The binder covers a patch on a response regulator from Flavobacteriales, where a largely hydrophobic helix face lies between acidic loops and a proline-containing loop. The binder is a 94-residue minibinder that meets this surface with its second and third helices.

Target sequence: MTHATKRFLLVDDDPNYNFINKVLLKRSFNEVHIDDFTVPEEGLEFIKSETSPNSPNGKTILLLDINMPIISGWEFLKAFELFDASIKDQYNIYILSSSIDPSDMNRANSNPRVIDFLEKPLNKEILLKIFG

Starting binder: NKIKKKIKKLIKKIKKAIKKKKGKISPKSLKDIKKHFKDIKNEFKIAKYYYNLMKKLKSKKKKKKRKKVKKKYKYLMIKILTSLKLLLQLIEDQ

Here is the predicted structure of the unmutated complex.
């Protein structure tokens, strides 16, 4: 199975962004499984309950919006870090922001589970380059 | 407000892009694009409401409430701008 299904988990409080991004991901990759949440707490519960990842050759790509009003992406990451290592090791985390702030970038770079800090929106060219 | 100008410019671009790409977009995708475009435009109307409310709350007596309303306005405007950029990308990637 050299072409395993790519798995994405979207956590972003904007339902329009989640929907449009989901459509773009499906058009950018041949086979993709996407779970999306507009409520960060529901995203955390989904991660905690995940027992069977469908991507045997790779980890789930977590696209995490940092600028959520009630629970920020940073607070999400704090809660995520409390999970068992076996759960945490199944995720590659990308932090998304509507604007690049040096303090946010430094904060992201200091977290070993965060792969990259990216400016929203991620267009098709960027999606293919990073995840293709 | 520079974000407001960017939003208006993107709305105009999206209208043009829909018209230009109409024959290349499936009926289902076009329906979804139009629905989300309408939803985002409605959010822009809500942002105008917060802007006007913020203007009414200029007295020092209401400083705390005005600050809360200003935060909601800024947050909503950034969401609108970001979602419009992505929607335009989706339309142009036909």
């Amino acid at each position: 199975m050299t072409h395993a299904t790519k798995r994405f988990l979207l956590v972003d409080d904007d339902p329009n962004y989640n929907f449009i991004n989901k459509v773009l991901l499906k058009r950018s990759f041949n086979e993709v499984h996407i779970d999306d949440f507009t409520v960060p707490e529901e995203g955390l519960e989904f991660i905690k309950s995940e027992t069977s990842p469908n991507s045997p050759n790779g980890k789930t790509i977590l696209l995490l919006d940092i600028n959520m009003p009630i629970i920020s992406g940073w607070e999400f990451l704090k809660a995520f870090e409390l999970f068992d290592a076996s759960i945490k090791d199944q995720y590659n985390i990308y932090i998304l922001s509507s604007s690049i702030d040096p303090s946010d970038m430094n904060r992201a770079n200091s977290n070993p589970r965060v792969i990259d800090f990216l400016e929203k929106p991620l267009n098709k060219e960027i999606l293919l380059k990073i995840f293709g | 407000n520079k974000i407001k100008k960017k939003i208006k410019k993107l709305i105009k671009k999206i209208k043009k892009a829909i018209k230009k790409k109409k024959g290349k977009i499936s009926p289902k995708s076009l329906k979804d694009i139009k629905k989300h475009f309408k939803d985002i435009k409605n959010e822009f109307k809500i942002a105008k409401y917060y802007y006007n409310l913020m203007k009414k709350l200029k007295s020092k007596k209401k400083k705390k409430k005005r600050k809360k309303v200003k935060k909601k306005y800024k947050y909503l405007m950034i969401k609108i701008l970001t979602s419009l950029k992505l929607l335009l990308q989706l339309i142009e990637d036909q």

On the target, the helix presents N16, Y17, F19, I20, N21, V23, L24 and R27. The acidic cluster consists of D12, D13, D14 and D65, and the other flank runs from K120 to K124. All structures and binding effects here are model predictions, and none is an experimental finding. Every mutation is in the binder, and each mutant is built on and compared with the best design so far.

## Mutant 1: L86Y

With L86Y, the predicted affinity of the binder for the target falls sharply. L86, on the binder's third helix, nestles among the target's Y17, I20, N21 and P121. With tyrosine there, the model cannot place the binder reliably. A rigid, hydroxyl-tipped ring may be a poor fit for this enclosed spot, and leucine stays.

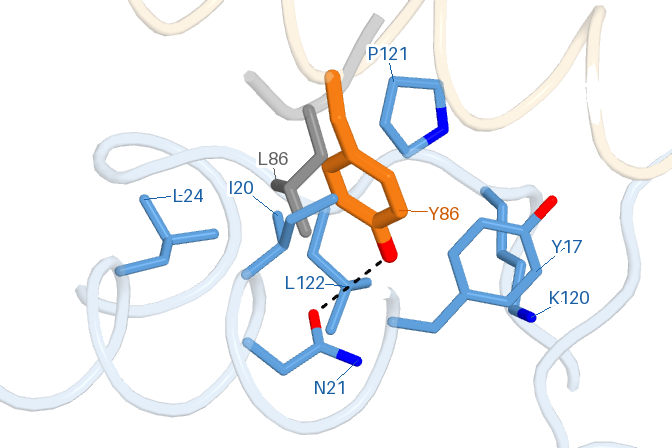
L86Y near the target's Y17, I20, N21 and P121, with the old side chain in gray, the new one in orange and target residues in blue. Throughout, dashed lines are the polar contacts of just the one model drawn; the text goes by what most predictions agree on, which may be fewer bonds.

## Mutant 2: S29L

The S29L variant is predicted to bind the target far better. Serine at this position on the second helix has no lasting contact, whereas leucine reaches the target's V23. The binder's L86 and L90 also pick up the target's L24, although L90 loses its packing and backbone hydrogen bond with R27. The gain probably comes from covering more of the hydrophobic helix face. This becomes the best design so far.

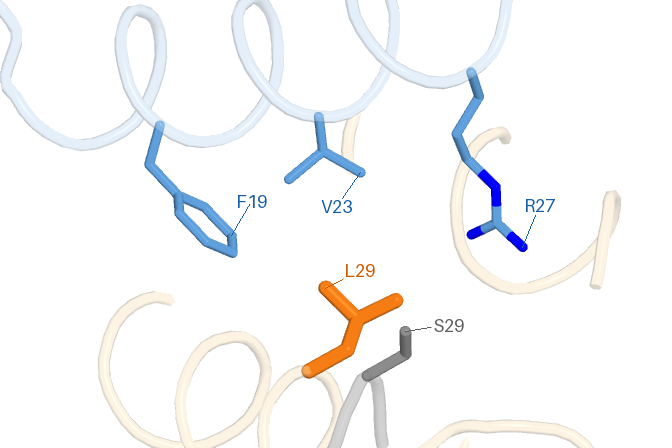
S29L beside the target's F19, V23 and R27.

## Mutant 3: H36A

Should H36A be made, recognition of the target is expected to improve. The histidine, on the second helix, hydrogen-bonds to the target's N16 and rests against F19. Alanine gives up that bond but touches both F19 and I20. Nearby, the binder's L29 shifts from the target's V23 to R27, while L86 loses the target's L24 and L90 loses I20.

A small nonpolar side chain may let the helices settle together more comfortably, which could be worth more than a hydrogen bond. H36A is carried forward.

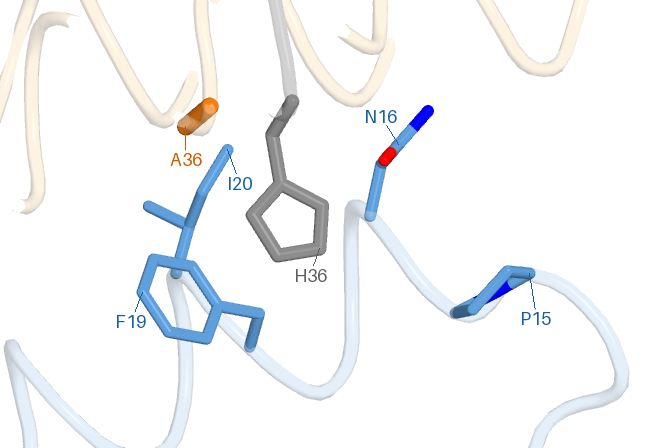
H36A with the target's N16, F19 and I20.

## Mutant 4: S26T+K48E+D93A

Given S26T+K48E+D93A, the model would expect essentially unaltered binding. Binder positions 26, in a loop, and 48, on the second helix, have no regular contact with the target before or after. D93, at the end of the third helix, lies against the target's K124, which alanine only grazes. That contact looks dispensable, though the combination could hide offsetting effects. None of these mutations is kept.

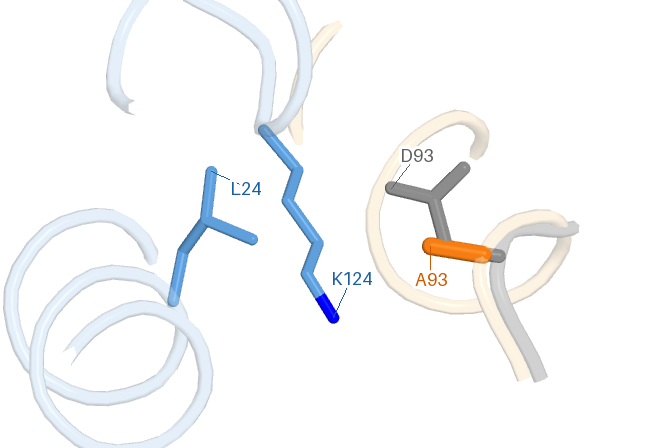
D93A near the target's L24 and K124.

## Mutant 5: K79E

With K79E, the computed affinity drops steeply. In the best design so far, K79 reaches from the third helix into the target's acidic cluster, forming salt bridges with D12, D13 and D65 and lying against D14. It does so despite the nearby positive charge of the target's K120.

Glutamate leaves the model without a convincing complex. The likely reason is that it replaces attraction with repulsion in a site crowded with carboxylates. Lysine stays.

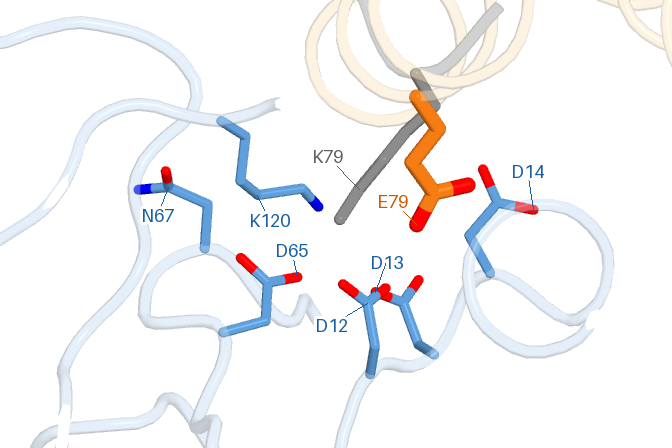
K79E at the target's D12, D13, D14 and D65.

## Mutant 6: I40N

The I40N variant probably binds much worse, according to the model. I40, on the second helix, presses against the target's N16, and with asparagine no dependable binding arrangement emerges. A polar neighbor does not necessarily call for a polar partner: the binder seems to need a hydrophobic surface here. Asparagine is also less comfortable in a helix. The mutation is dropped.

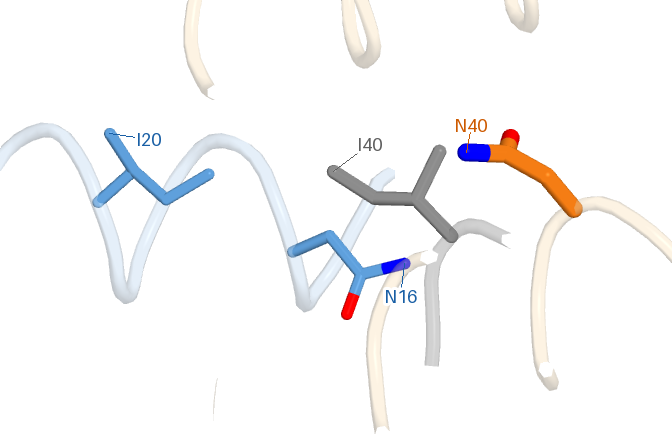
I40N next to the target's N16 and I20.

## Mutant 7: L86K

Should L86K be made, predicted recognition deteriorates badly. Leucine's contacts with the target's Y17, I20, N21 and P121 give way to a complex the model cannot settle on. Lysine has a long hydrocarbon stem, but its charged tip would probably be costly to bury in this mostly nonpolar pocket. Leucine is retained.

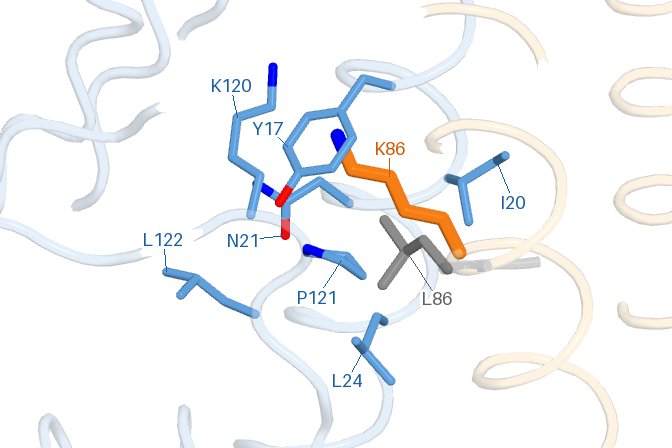
L86K laid onto the earlier design's pose, with the target's Y17, I20, N21 and P121.

## Mutant 8: N42G

Given N42G, the model expects about the same binding. Position 42 is on the second helix, but neither asparagine nor glycine engages the target. Glycine often destabilizes helices, yet no such cost shows in this prediction. The mutation is not adopted.

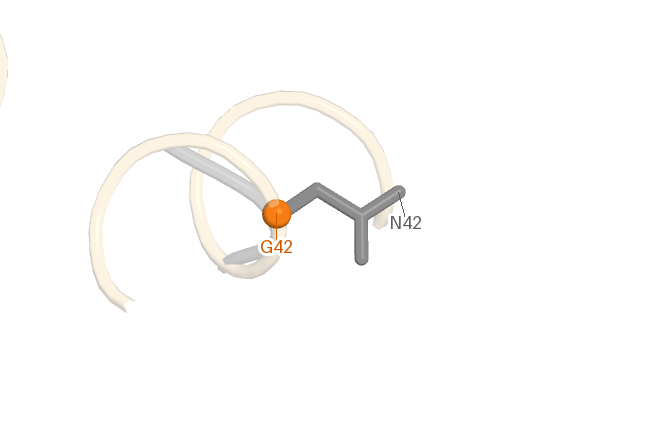
N42G, with no target residue close enough to be drawn.

## Mutant 9: Y75H

With Y75H, the predicted affinity rises. Tyrosine, on the third helix, hydrogen-bonds to the target's D13 and leans on P69. Histidine keeps the bond and lets go of the proline. Its smaller ring, which can carry a positive charge, may suit the acidic surroundings better, though the contacts alone do not explain the gain. Y75H joins the best design so far.

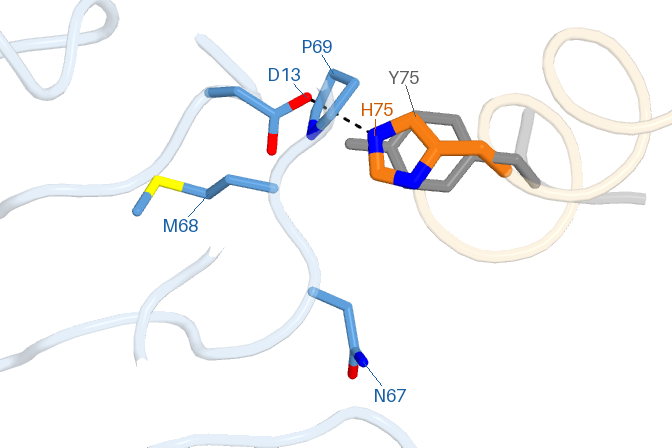
Y75H beside the target's D13, N67 and P69.

## Mutant 10: I78T

The I78T variant is predicted to bind about equally well. Isoleucine at this third-helix position only brushes the target's S98, and threonine does the same. So marginal a contact appears indifferent to the added hydroxyl, and isoleucine stays.

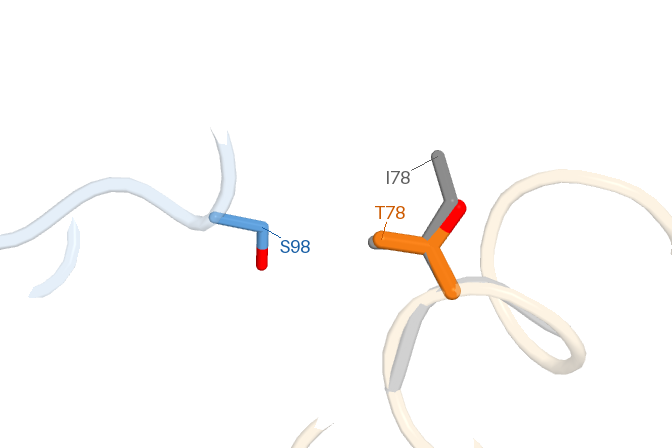
I78T near the target's S98.

## Mutant 11: N42G

Should N42G be made again, now alongside H75, recognition is expected to continue unaltered. Position 42 still makes no consistent contact with either residue in place, in agreement with the earlier result. Asparagine remains.

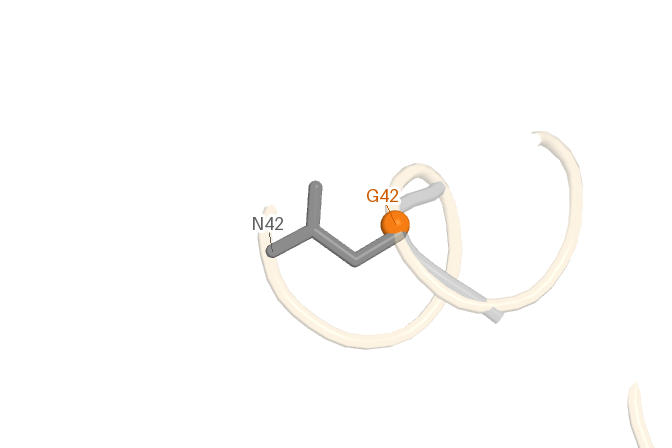
N42G, again with no target residue near enough to show.

## Mutant 12: K31A

Given K31A, the model would expect little change in binding. K31 sits on the second helix, but it holds no contact with the target, and neither does alanine. Unlike the charge at binder position 79, this one has no partner across the interface to lose. The mutation is set aside.

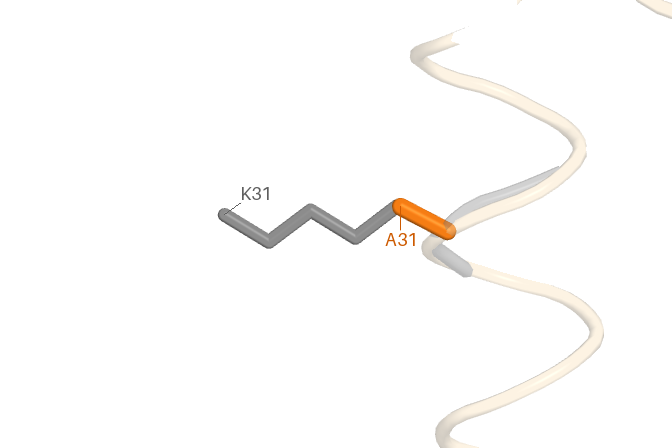
K31A, with no target residue within drawing range.

## Mutant 13: I7N+K24H+E43S

With I7N+K24H+E43S, the modelled affinity goes up. Binder positions 7 and 24 belong to the first helix and stay clear of the target. E43, on the second helix, hydrogen-bonds to the target's N16 but also brings a negative charge close to D14. Serine preserves the bond without that repulsion. Elsewhere, the binder's T82 loses touch with the target's P121.

Relief of the charge clash is a plausible explanation, but no mutant tests E43S alone, so the credit belongs to the set. All three mutations are carried forward.

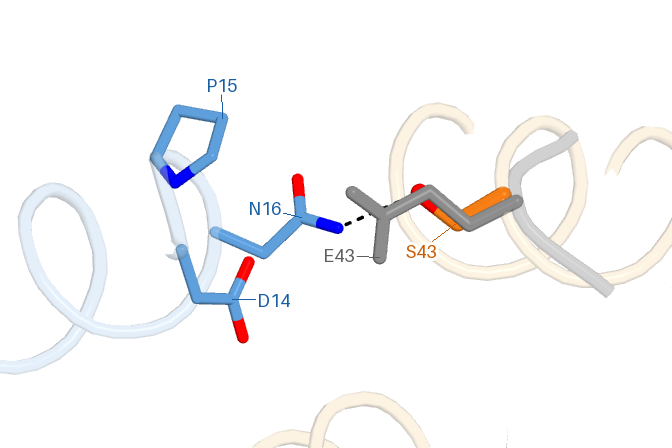
E43S with the target's D14, P15 and N16.

## Mutant 14: D32R

The D32R variant is predicted to bind far worse. D32, on the second helix, lies against the target's F19 and V23, and arginine keeps only F19. Neighboring contacts go too: the binder's L29 leaves R27, K35 leaves F19 and A36 leaves I20. The third helix gains some, with T82, L86 and L90 reaching the target's P121, L24 and I20, respectively.

The long arginine may pry the second helix away, and its charge may be unwelcome on an already lysine-rich binder. Aspartate stays.

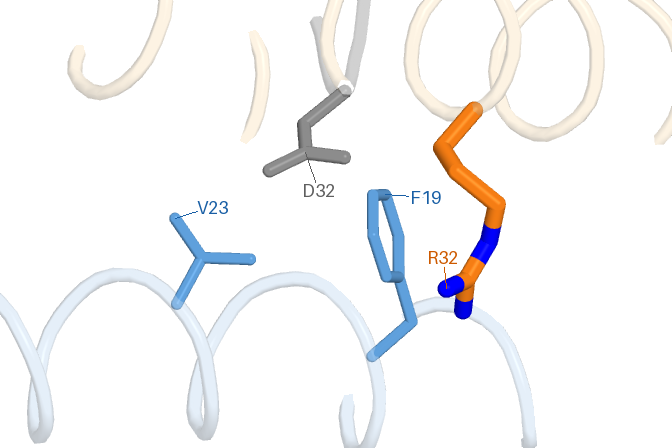
D32R against the target's F19 and V23.

## Mutant 15: I78N

Should I78N be made, predicted recognition stays much as it was. Asparagine loses even the faint contact that isoleucine has with the target's S98. Together with the threonine result, this suggests that position 78 contributes little to the interface. The mutation is not kept.

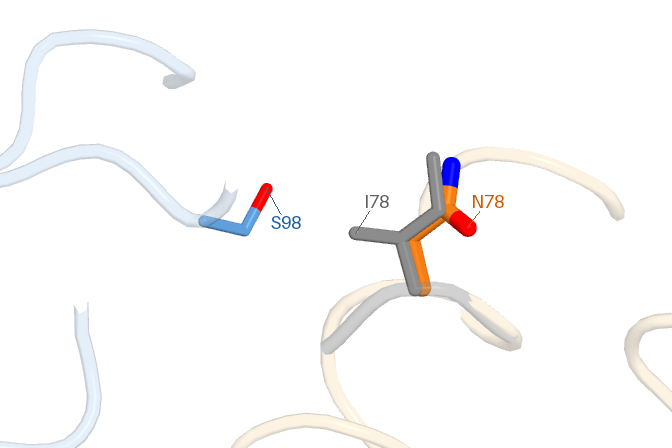
I78N near the target's S98.

## Mutant 16: L29Y+D39Y+L86Y

Given L29Y+D39Y+L86Y, the model would expect greatly diminished binding. On the second helix, Y29 adds the target's V23 to leucine's contact with R27, and Y39 meets F19 where aspartate only skimmed N16. Y86 keeps leucine's partners, adds the target's L24 and L122, and hydrogen-bonds to N21.

The binder's Q89 also gains a hydrogen bond to the target's L122 backbone, and L90 reaches V23 and L24, while S83 loses its bond to the Y17 backbone. A broader footprint is evidently no guarantee of a better fit. L86Y is a suspect, having fared poorly alone, but the effects cannot be separated here. The set is discarded.

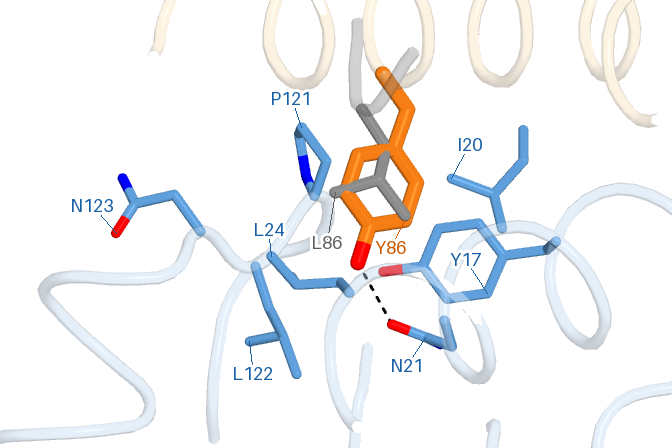
L86Y among the target's Y17, I20, N21, L24, P121 and L122.

## Mutant 17: L87W

With L87W, the predicted affinity falls a long way. L87, on the third helix, now only just reaches the target's I20, whereas tryptophan lies against both I20 and F19. The binder's T82 gains the target's P121, and L86 gains L24 and N123. However, L29 loses R27, A36 loses I20 and K85 loses P121.

As with D32R, a bulkier side chain seems to make room for itself at the expense of the second helix's fit. Leucine stays.

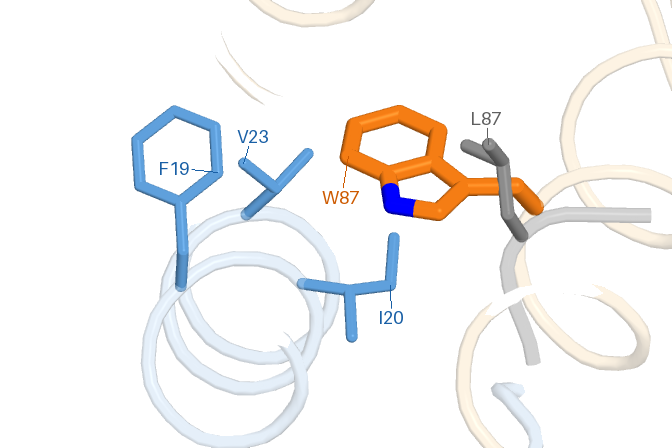
L87W beside the target's F19, I20 and V23.

## Mutant 18: I40L

The I40L variant probably binds about equally, by the model's estimate. Leucine rests on the target's N16 just as isoleucine does, and the binder's K79 gains a hydrogen bond to the target's N67 backbone without evident benefit. Set beside I40N, this suggests that hydrophobic character matters more here than exact branching. Isoleucine is kept.

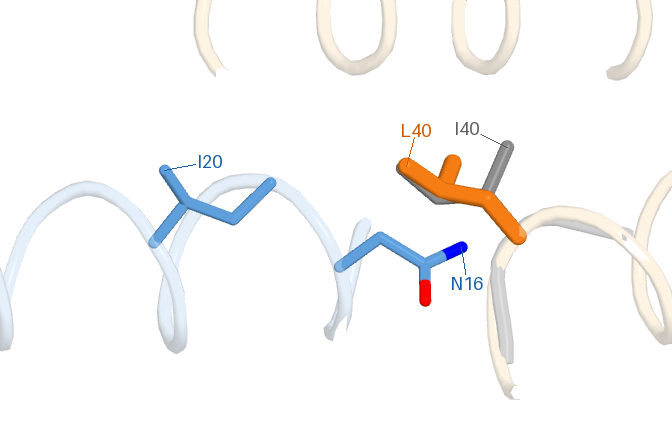
I40L next to the target's N16 and I20.

## Mutant 19: L86M

Should L86M be made, recognition is expected to hold steady. Methionine maintains the contacts with the target's Y17, I20, N21 and P121 and extends to L24, while the binder's T82 regains P121. Flexible and nonpolar, it can presumably adapt to a pocket that suits neither tyrosine nor lysine. It offers no clear advantage, so leucine remains.

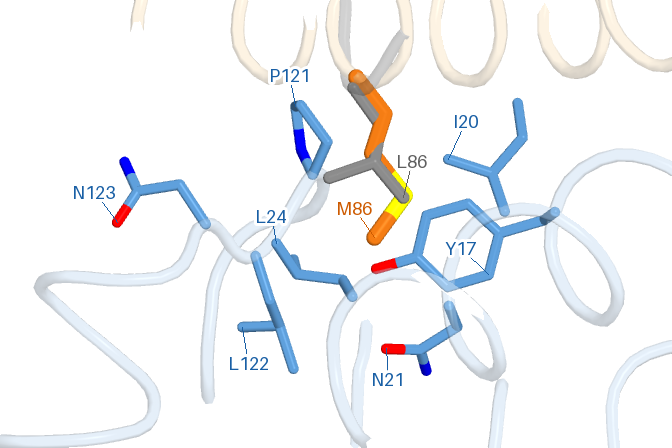
L86M among the target's Y17, I20, N21, L24 and P121.

## What this target wants

The best design overall is mutant 13, which carries I7N+K24H+S29L+H36A+E43S+Y75H. It is predicted to bind far better than the starting design, and the model is confident in its interface.

Final binder: NKIKKKNKKLIKKIKKAIKKKKGHISPKLLKDIKKAFKDIKNSFKIAKYYYNLMKKLKSKKKKKKRKKVKKKYKHLMIKILTSLKLLLQLIEDQ

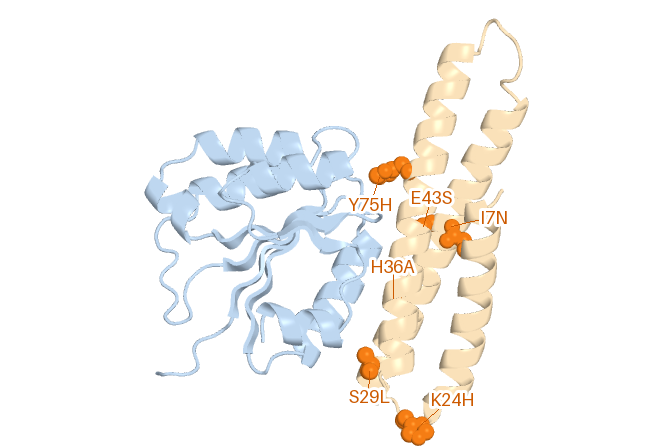
The whole final complex, with the target in pale blue, the binder in pale orange and side chains that differ from the start as orange spheres.

On the binder's third helix, the predictions favor lysine at 79, facing the target's acidic cluster, and leucine or methionine at 86, in the pocket formed by Y17, I20, N21 and P121. Histidine is preferred to tyrosine at 75, where it hydrogen-bonds to the target's D13. The binder's T82, S83, K85, Q89 and Q94 add supporting contacts, although their side-chain preferences are untested.

On the second helix, the predictions favor a close fit along the target's own helix: leucine at 29, the short aspartate at 32, alanine at 36, and isoleucine or leucine at 40. Serine at 43 keeps a hydrogen bond to the target's N16 without placing a negative charge near D14, though its benefit is seen only in combination.

They argue against glutamate at binder position 79, tyrosine or lysine at 86, asparagine at 40, arginine at 32 and tryptophan at 87, even where added bulk creates new contacts. Positions 31, 42 and 78 tolerate the substitutions tried. Overall, the modelled target prefers positive charge at its aspartates and modestly sized, mostly nonpolar side chains along its helix.